An antibody Fv against a Domibacillus multi-ubiquitin domain protein

The target was a multi-ubiquitin domain-containing protein from Domibacillus epiphyticus, possibly just one domain of it. The site lay mostly on strands and neighbouring loops, where exposed hydrophobic side chains sat among charged ones.

Target sequence: MITLTKNKDLNLTVVNIEEHSKEGKPVPKHNVNYKFRVDKIMVVSETRFLTGRNILIKAGLVPPDNYRLDMKLKGGSTRKIELDEEVDFATPGLERFLTLPLDQTEGTCNGTIA

Starting Fv, VH then VL: VH: EVQLVESGGGLIQPGGSLRLSCAASGFTYGNDWRSWVRQAPGKGLEWVSVITYDDETYYADSVKGRFTISRDNSKNTLYLQMSSLRAEDTAVYYCARNYRDIILYWGQGTMVTVSS VL: DIQMTQSPFTLSASVGDRVTITCRASQSIDEDLNWYQQKPGKAPKLLIYAAVLLASGVPSRFSGSESGTDFTLTISSLQPEDFATYYCQQYYSYPVTFGQGTKVEIK

Folding the sequences together gives this model.
Amino acid sequence: MITLTKNKDLNLTVVNIEEHSKEGKPVPKHNVNYKFRVDKIMVVSETRFLTGRNILIKAGLVPPDNYRLDMKLKGGSTRKIELDEEVDFATPGLERFLTLPLDQTEGTCNGTIA
Amino acid sequence: EVQLVESGGGLIQPGGSLRLSCAASGFTYGNDWRSWVRQAPGKGLEWVSVITYDDETYYADSVKGRFTISRDNSKNTLYLQMSSLRAEDTAVYYCARNYRDIILYWGQGTMVTVSS
Amino acid sequence: DIQMTQSPFTLSASVGDRVTITCRASQSIDEDLNWYQQKPGKAPKLLIYAAVLLASGVPSRFSGSESGTDFTLTISSLQPEDFATYYCQQYYSYPVTFGQGTKVEIK
Repeated sequence: MITLTKNKDLNLTVVNIEEHSKEGKPVPKHNVNYKFRVDKIMVVSETRFLTGRNILIKAGLVPPDNYRLDMKLKGGSTRKIELDEEVDFATPGLERFLTLPLDQTEGTCNGTIA
Repeated sequence: EVQLVESGGGLIQPGGSLRLSCAASGFTYGNDWRSWVRQAPGKGLEWVSVITYDDETYYADSVKGRFTISRDNSKNTLYLQMSSLRAEDTAVYYCARNYRDIILYWGQGTMVTVSS
Repeated sequence: DIQMTQSPFTLSASVGDRVTITCRASQSIDEDLNWYQQKPGKAPKLLIYAAVLLASGVPSRFSGSESGTDFTLTISSLQPEDFATYYCQQYYSYPVTFGQGTKVEIK
């Protein structure tokens, strides 16, 4: 783990997750704040882990149950994030988050967007 | 169920004006923007205009200064005021309901023909 | 303005074929690209958003990918209902622009 050192300057530093992933640099696991995009909105987390629910809330997407959340990884792959799933912002290759609204039937029964 | 119904199309002479309307229904969500997209007969899709949830507007260069997008939230209705119409404005005009600039729902379109 | 160049303009294929449609942006647009399907006489329908994410209810035979400024829509095994015209659309910057379209026809 490259973050075994305790650097106090990183405790107030904001690390852009997407920039690190695109440059192939690991995201620090300690002593930083984490900046990332949810769609085109910049969000800062003071913690390394947030649930999908809390990521949506921080992006102003309320109630979070009305939205789908995916993470995009370097190389173009994506993964759906469940509302109660914890996301580690130090995940290798994590670039950004993407959302879409669920319609009323999808939010309860996995309905189809018309 | 989300529905969009356009009206107001028809035949108009060059230089004329028309106002298109689009009645919308369905569930609410954030970043609910509205747009117009047109398609000339036998041609591809052309973006015309968007209005954001906070009433910012953007236009294609081909229509700037001639078209005005607006909406009336009390009637859940989108408008396109078209003026100084030209033959190249002839198209089916689609009303769209967006999540930002992602078009989730499309109306069936209304035909505007600009001809002498 | 960002130009979106689709290729091919027309594609003939048989049921069961793997179909690939390409859209090239005139500059970097991140993954701010949508794909739409349009059948004759009908309004378009969203297939893919953010270059790679399937819209709800879209069959898994559809997929999107990106590499630099090149974006690809793939249909892994073409079905009769997939004969349609496909459009890409960038939303990175205004004005929003569409590709010219790709018509997929029965061979």

All structures were computed, and every effect described here came from a model's assessment of the interface rather than from measurement. Numbering runs sequentially along each chain; binder residues carry VH or VL, and all others belong to the target.

At the start, VH CDR-H1 and CDR-H3 lay against target Y67, L100 and P101. VL CDR-L2 covered L98, while three acidic residues in CDR-L1 met R37, K40 and R96. Each design was compared with the parent sequence, meaning the best one up to that point.

VL L53→Y, in CDR-L2, was predicted to diminish binding sharply. The leucine had packed against target D70, T78 and L98, and with tyrosine no reliable complex emerged. The larger, rigid ring may not have fitted that space.

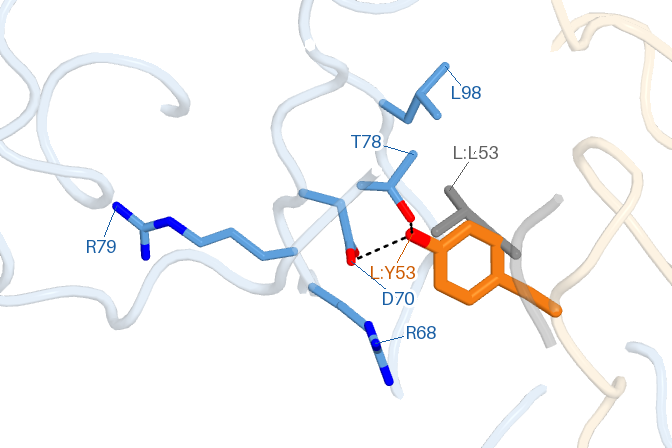
VL L53→Y near target D70, T78 and L98, with the old side chain gray, the new one orange and target residues blue. Dashes in these pictures mark polar contacts in a single prediction; only those that persist from model to model count as bonds in the text.

With VH Y29→K, in CDR-H1, the Fv was expected to be a weaker binder. The tyrosine had rested on target P101, whereas lysine only grazed N66 and Q104. Backbone hydrogen bonds from VH G30 to Y67 and VL L54 to R68 also disappeared. Aromatic rings pack well on proline, and a flexible cation was probably a poor substitute.

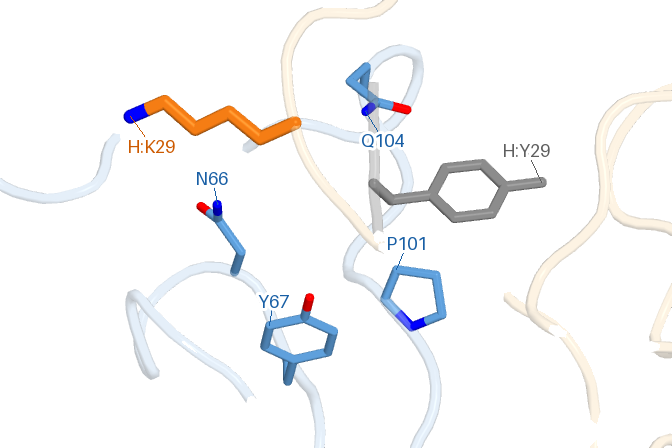
VH Y29→K with target N66, Y67, P101 and Q104.

VH Y99→W + VH L104→F, both in CDR-H3, were predicted to diminish binding. Tryptophan kept the tyrosine's contacts with target Y67, T99, L100 and P101, and added L61 and a hydrogen bond to the T99 backbone. Phenylalanine kept P101 but lost the leucine's contact with L100, and VH G30 lost its bond to Y67. The added bulk may have unsettled the fit, though neither swap could be blamed individually.

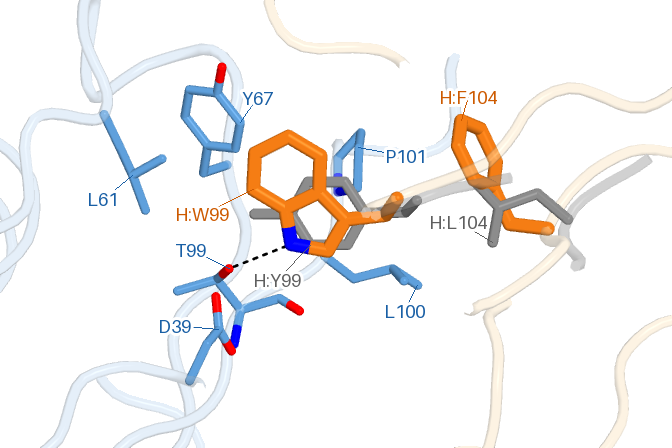
VH Y99→W + VH L104→F around target L61, Y67, T99, L100 and P101.

VL D32→W, in CDR-L1, left predicted binding about the same. Salt bridges to target K40 and R96 gave way to packing on D39, K40 and L98, apparently an even trade in this parent sequence.

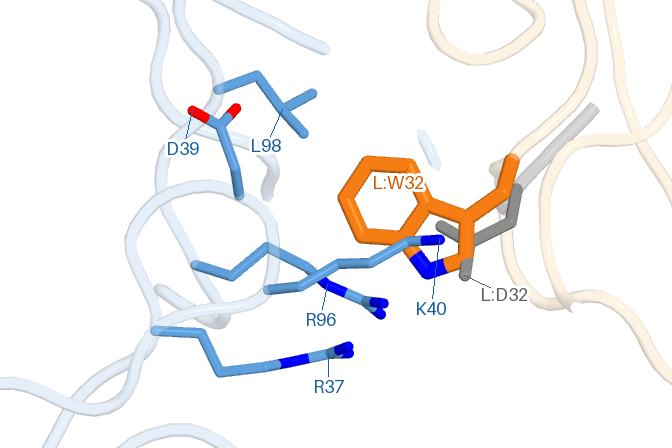
VL D32→W beside target D39, K40, R96 and L98.

The design carrying VH Y29→R was expected to be a much weaker binder. It gave no dependable placement on the target, so new contacts could not be read. As with lysine, a long cation seemed unable to replace the ring on P101.

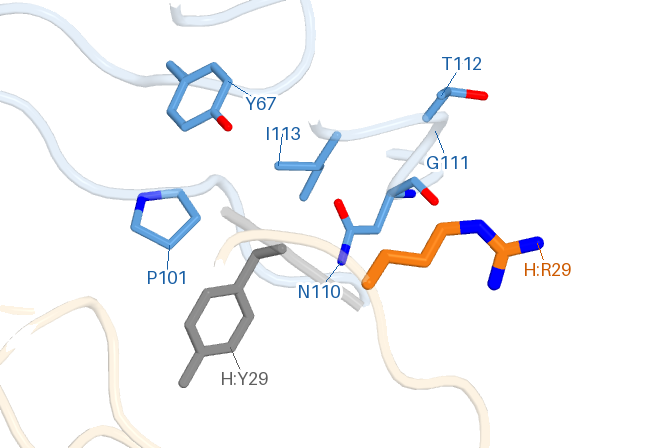
VH Y29→R near target Y67 and P101.

VL A50→V + VL V52→S, in CDR-L2, were predicted to diminish binding greatly. The alanine had packed on target L98, and the valine had only brushed G76 and T78. The altered Fv could not be positioned with confidence. Crowding at L98 or a changed loop shape was plausible, but the swaps were not separated.

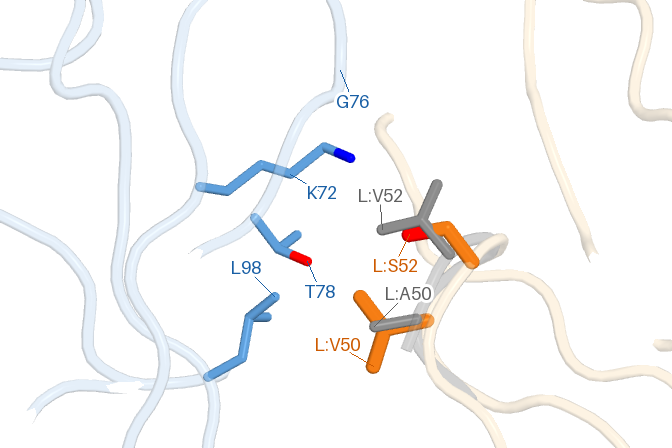
VL A50→V + VL V52→S near target G76, T78 and L98.

VL A50→W + VL L53→H also yielded what was expected to be a far weaker binder. Both original side chains had touched target L98, and the model found no convincing arrangement with two rings in their place. This suggested limited room under CDR-L2, without showing which swap mattered more.

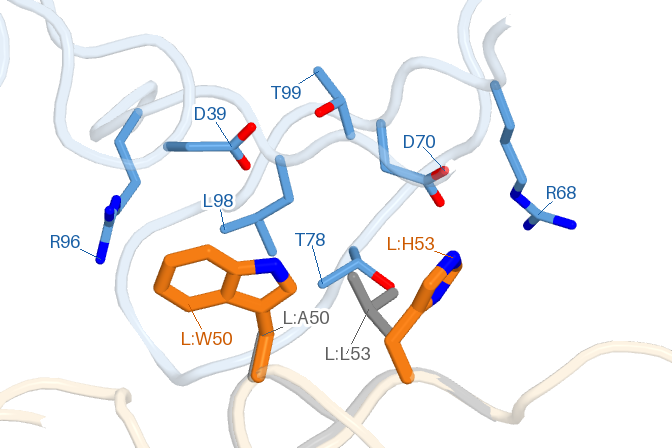
VL A50→W + VL L53→H around target D70, T78 and L98.

VH R100→M, in CDR-H3, was predicted to boost binding. Arginine had made only glancing contact with target D39 and I41, with no salt bridge despite the nearby acid. Methionine packed on D39, and VL Y92 gained a backbone hydrogen bond to K40. An uncharged chain probably settled more easily here than an unpaired cation. This design became the parent sequence.

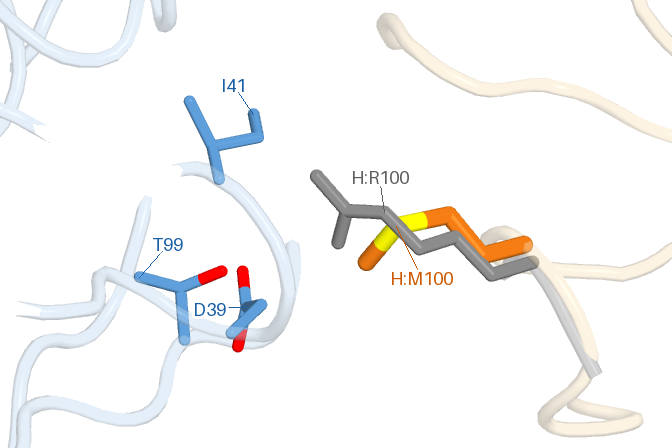
VH R100→M beside target D39 and I41.

VH L104→M made no appreciable difference to predicted binding. Methionine covered target L100 and P101 just as leucine had, and unlike the earlier phenylalanine it kept both contacts. Leucine was retained.

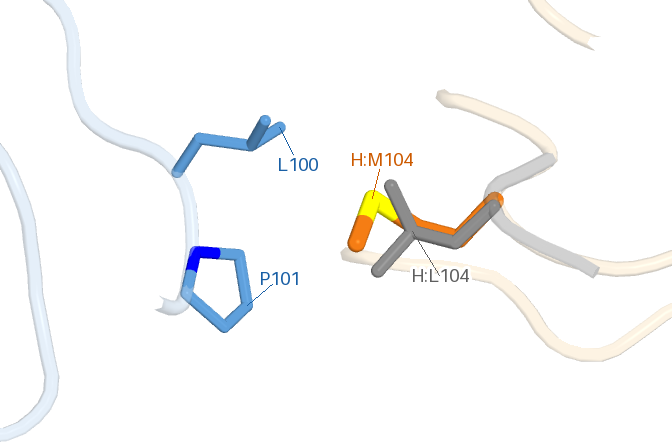
VH L104→M against target L100 and P101.

For VH G30→H + VL L53→K, the expectation was a much weaker binder. The glycine backbone had hydrogen-bonded to target Y67 and the leucine had packed on D70, T78 and L98, but the new complex was too uncertain to interpret. Either swap could have been responsible, although every design replacing VL L53 had now fared badly.

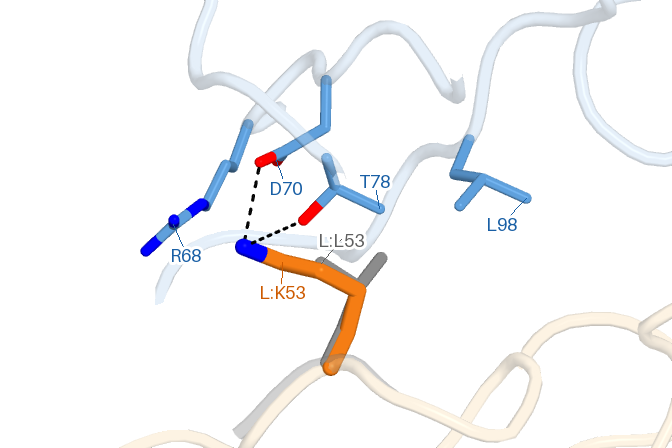
VL L53→K near target D70, T78 and L98.

VH N31→Y, in CDR-H1, was expected to make a stronger binder. Asparagine had scarcely reached target L61, while tyrosine packed on both I41 and L61. The Fv shifted on the target, bringing VH Y99 onto L61 and VH M100 onto I41. The ring appeared to complete a hydrophobic cluster, and the swap joined VH M100 in the parent sequence.

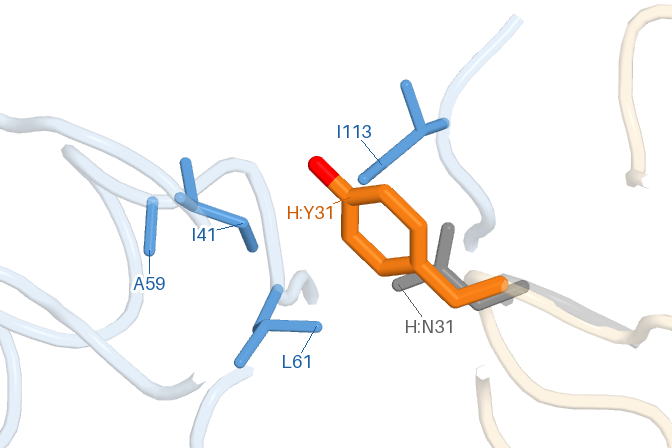
VH N31→Y with target I41, A59 and L61.

VL D32→W, made in this updated parent sequence, was predicted to diminish binding. Tryptophan again exchanged the K40 and R96 salt bridges for packing on D39, K40 and L98, and small gains at VL E31 and VL L54 did not compensate. The contacts did not explain the difference from before, but the swap's effect evidently depended on its background.

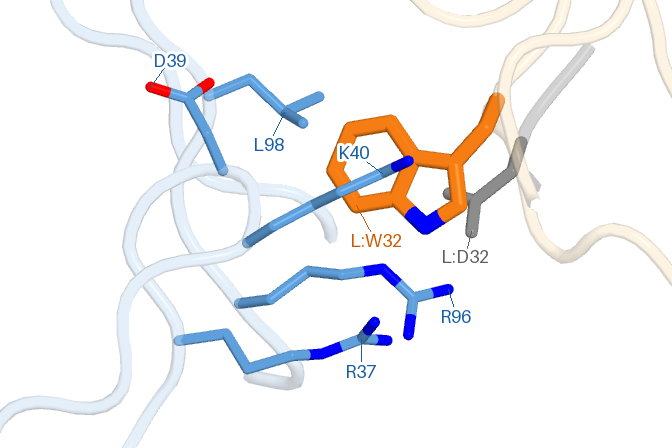
VL D32→W among target D39, K40, R96 and L98.

With VH Y29→F, predicted binding was essentially unchanged. The ring stayed on target P101, although it lost the contact with Y67 that tyrosine made in this parent sequence, and the VL E66 salt bridge to K72 lapsed. Taken with the lysine and arginine results, this suggested that the ring mattered more than its hydroxyl. Tyrosine stayed.

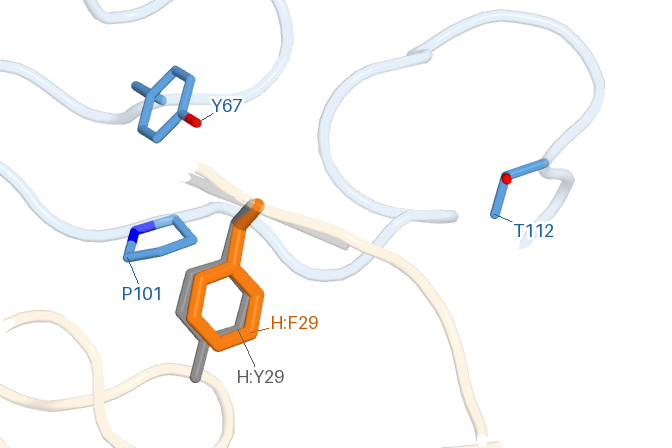
VH Y29→F near target Y67 and P101.

VL V96→H, in CDR-L3, was predicted to leave binding much as it was. Neither side chain made consistent contact with the target. A salt bridge appeared between VH D101 and target K40 without evident benefit, and the swap was not kept.

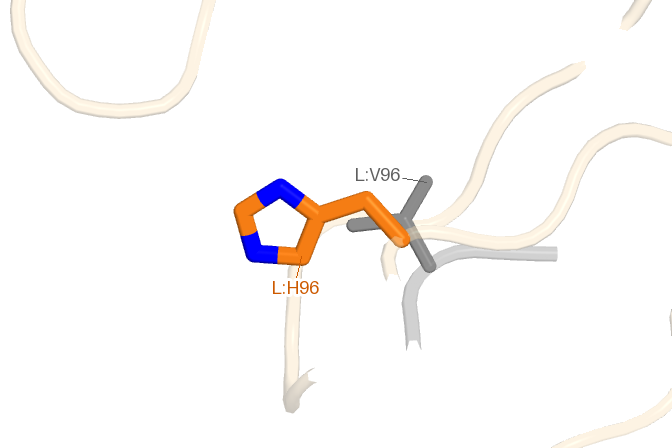
VL V96→H, with no target residue close enough to be drawn.

VH G30→A + VL Y91→D were predicted to boost binding. Alanine preserved the backbone hydrogen bond to target Y67. In CDR-L3, aspartate kept the backbone bond to K40 and replaced the tyrosine's packing on that lysine with a salt bridge, while VL D32 and VL Y92 lost their bonds to it. Better charge pairing or a stiffer CDR-H1 could have helped, but neither swap was tested alone. Both entered the parent sequence.

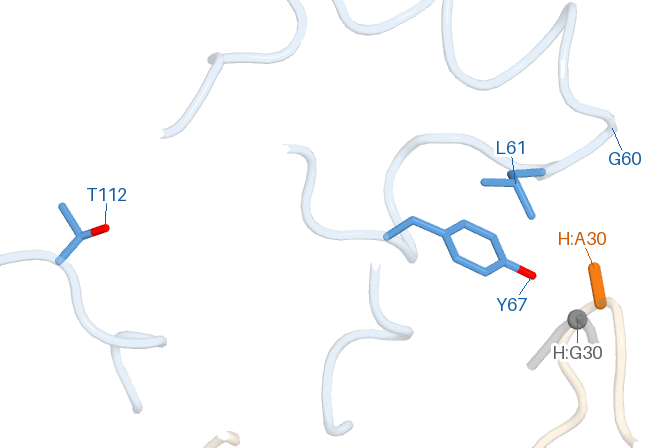
VH G30→A near target G60, L61 and Y67.

VL V52→I had little effect on predicted binding. Isoleucine packed on target T78, which valine had only skimmed, but this extra contact apparently counted for little, and valine remained.

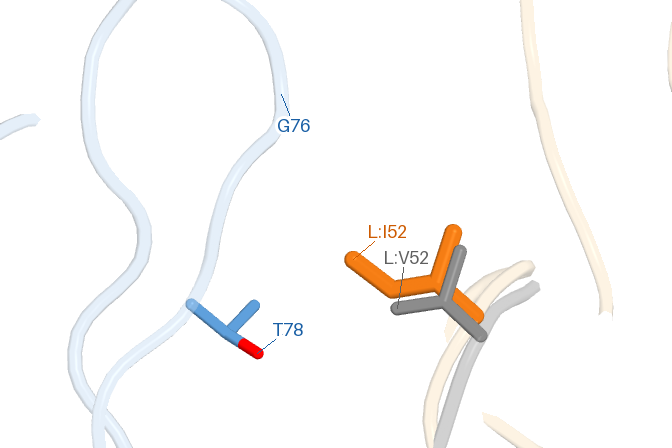
VL V52→I near target G76 and T78.

The best design overall carried VH G30→A + VH N31→Y + VH R100→M + VL Y91→D. It was expected to be a much stronger binder than the starting Fv, and its interface was modelled with confidence.

Final Fv, VH then VL: VH: EVQLVESGGGLIQPGGSLRLSCAASGFTYAYDWRSWVRQAPGKGLEWVSVITYDDETYYADSVKGRFTISRDNSKNTLYLQMSSLRAEDTAVYYCARNYMDIILYWGQGTMVTVSS VL: DIQMTQSPFTLSASVGDRVTITCRASQSIDEDLNWYQQKPGKAPKLLIYAAVLLASGVPSRFSGSESGTDFTLTISSLQPEDFATYYCQQDYSYPVTFGQGTKVEIK

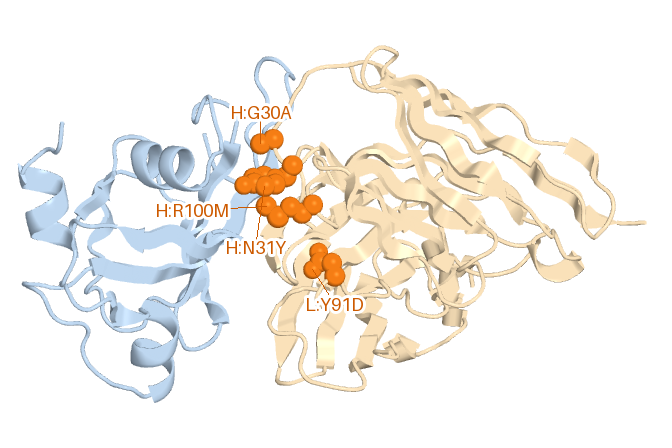
The whole final complex, with the target pale blue, the binder pale orange and side chains that differ from the start as orange spheres.

For this target, the predictions favored hydrophobic packing bordered by acidic side chains. Target Y67, L100 and P101 suited an aromatic ring at VH 29, tyrosine at VH 99, and leucine or methionine at VH 104, with a small residue at VH 30 bonding to Y67 through its backbone. The clearest individual gains came around D39, I41 and L61, from methionine at VH 100 and tyrosine at VH 31. Over L98, the preferred designs kept VL A50 and VL L53. The basic residues R37, K40, K72 and R96 were met by acids at VL 30, 31, 32 and 91.

The predictions argued against cations at VH 29, tyrosine at VL 53 and, in the later background, tryptophan at VL 32. Paired swaps also counselled caution about enlarging VL 50, replacing VL 53 at all, or adding bulk at VH 99 and 104 together. Extra contact alone was no guarantee of better predicted binding.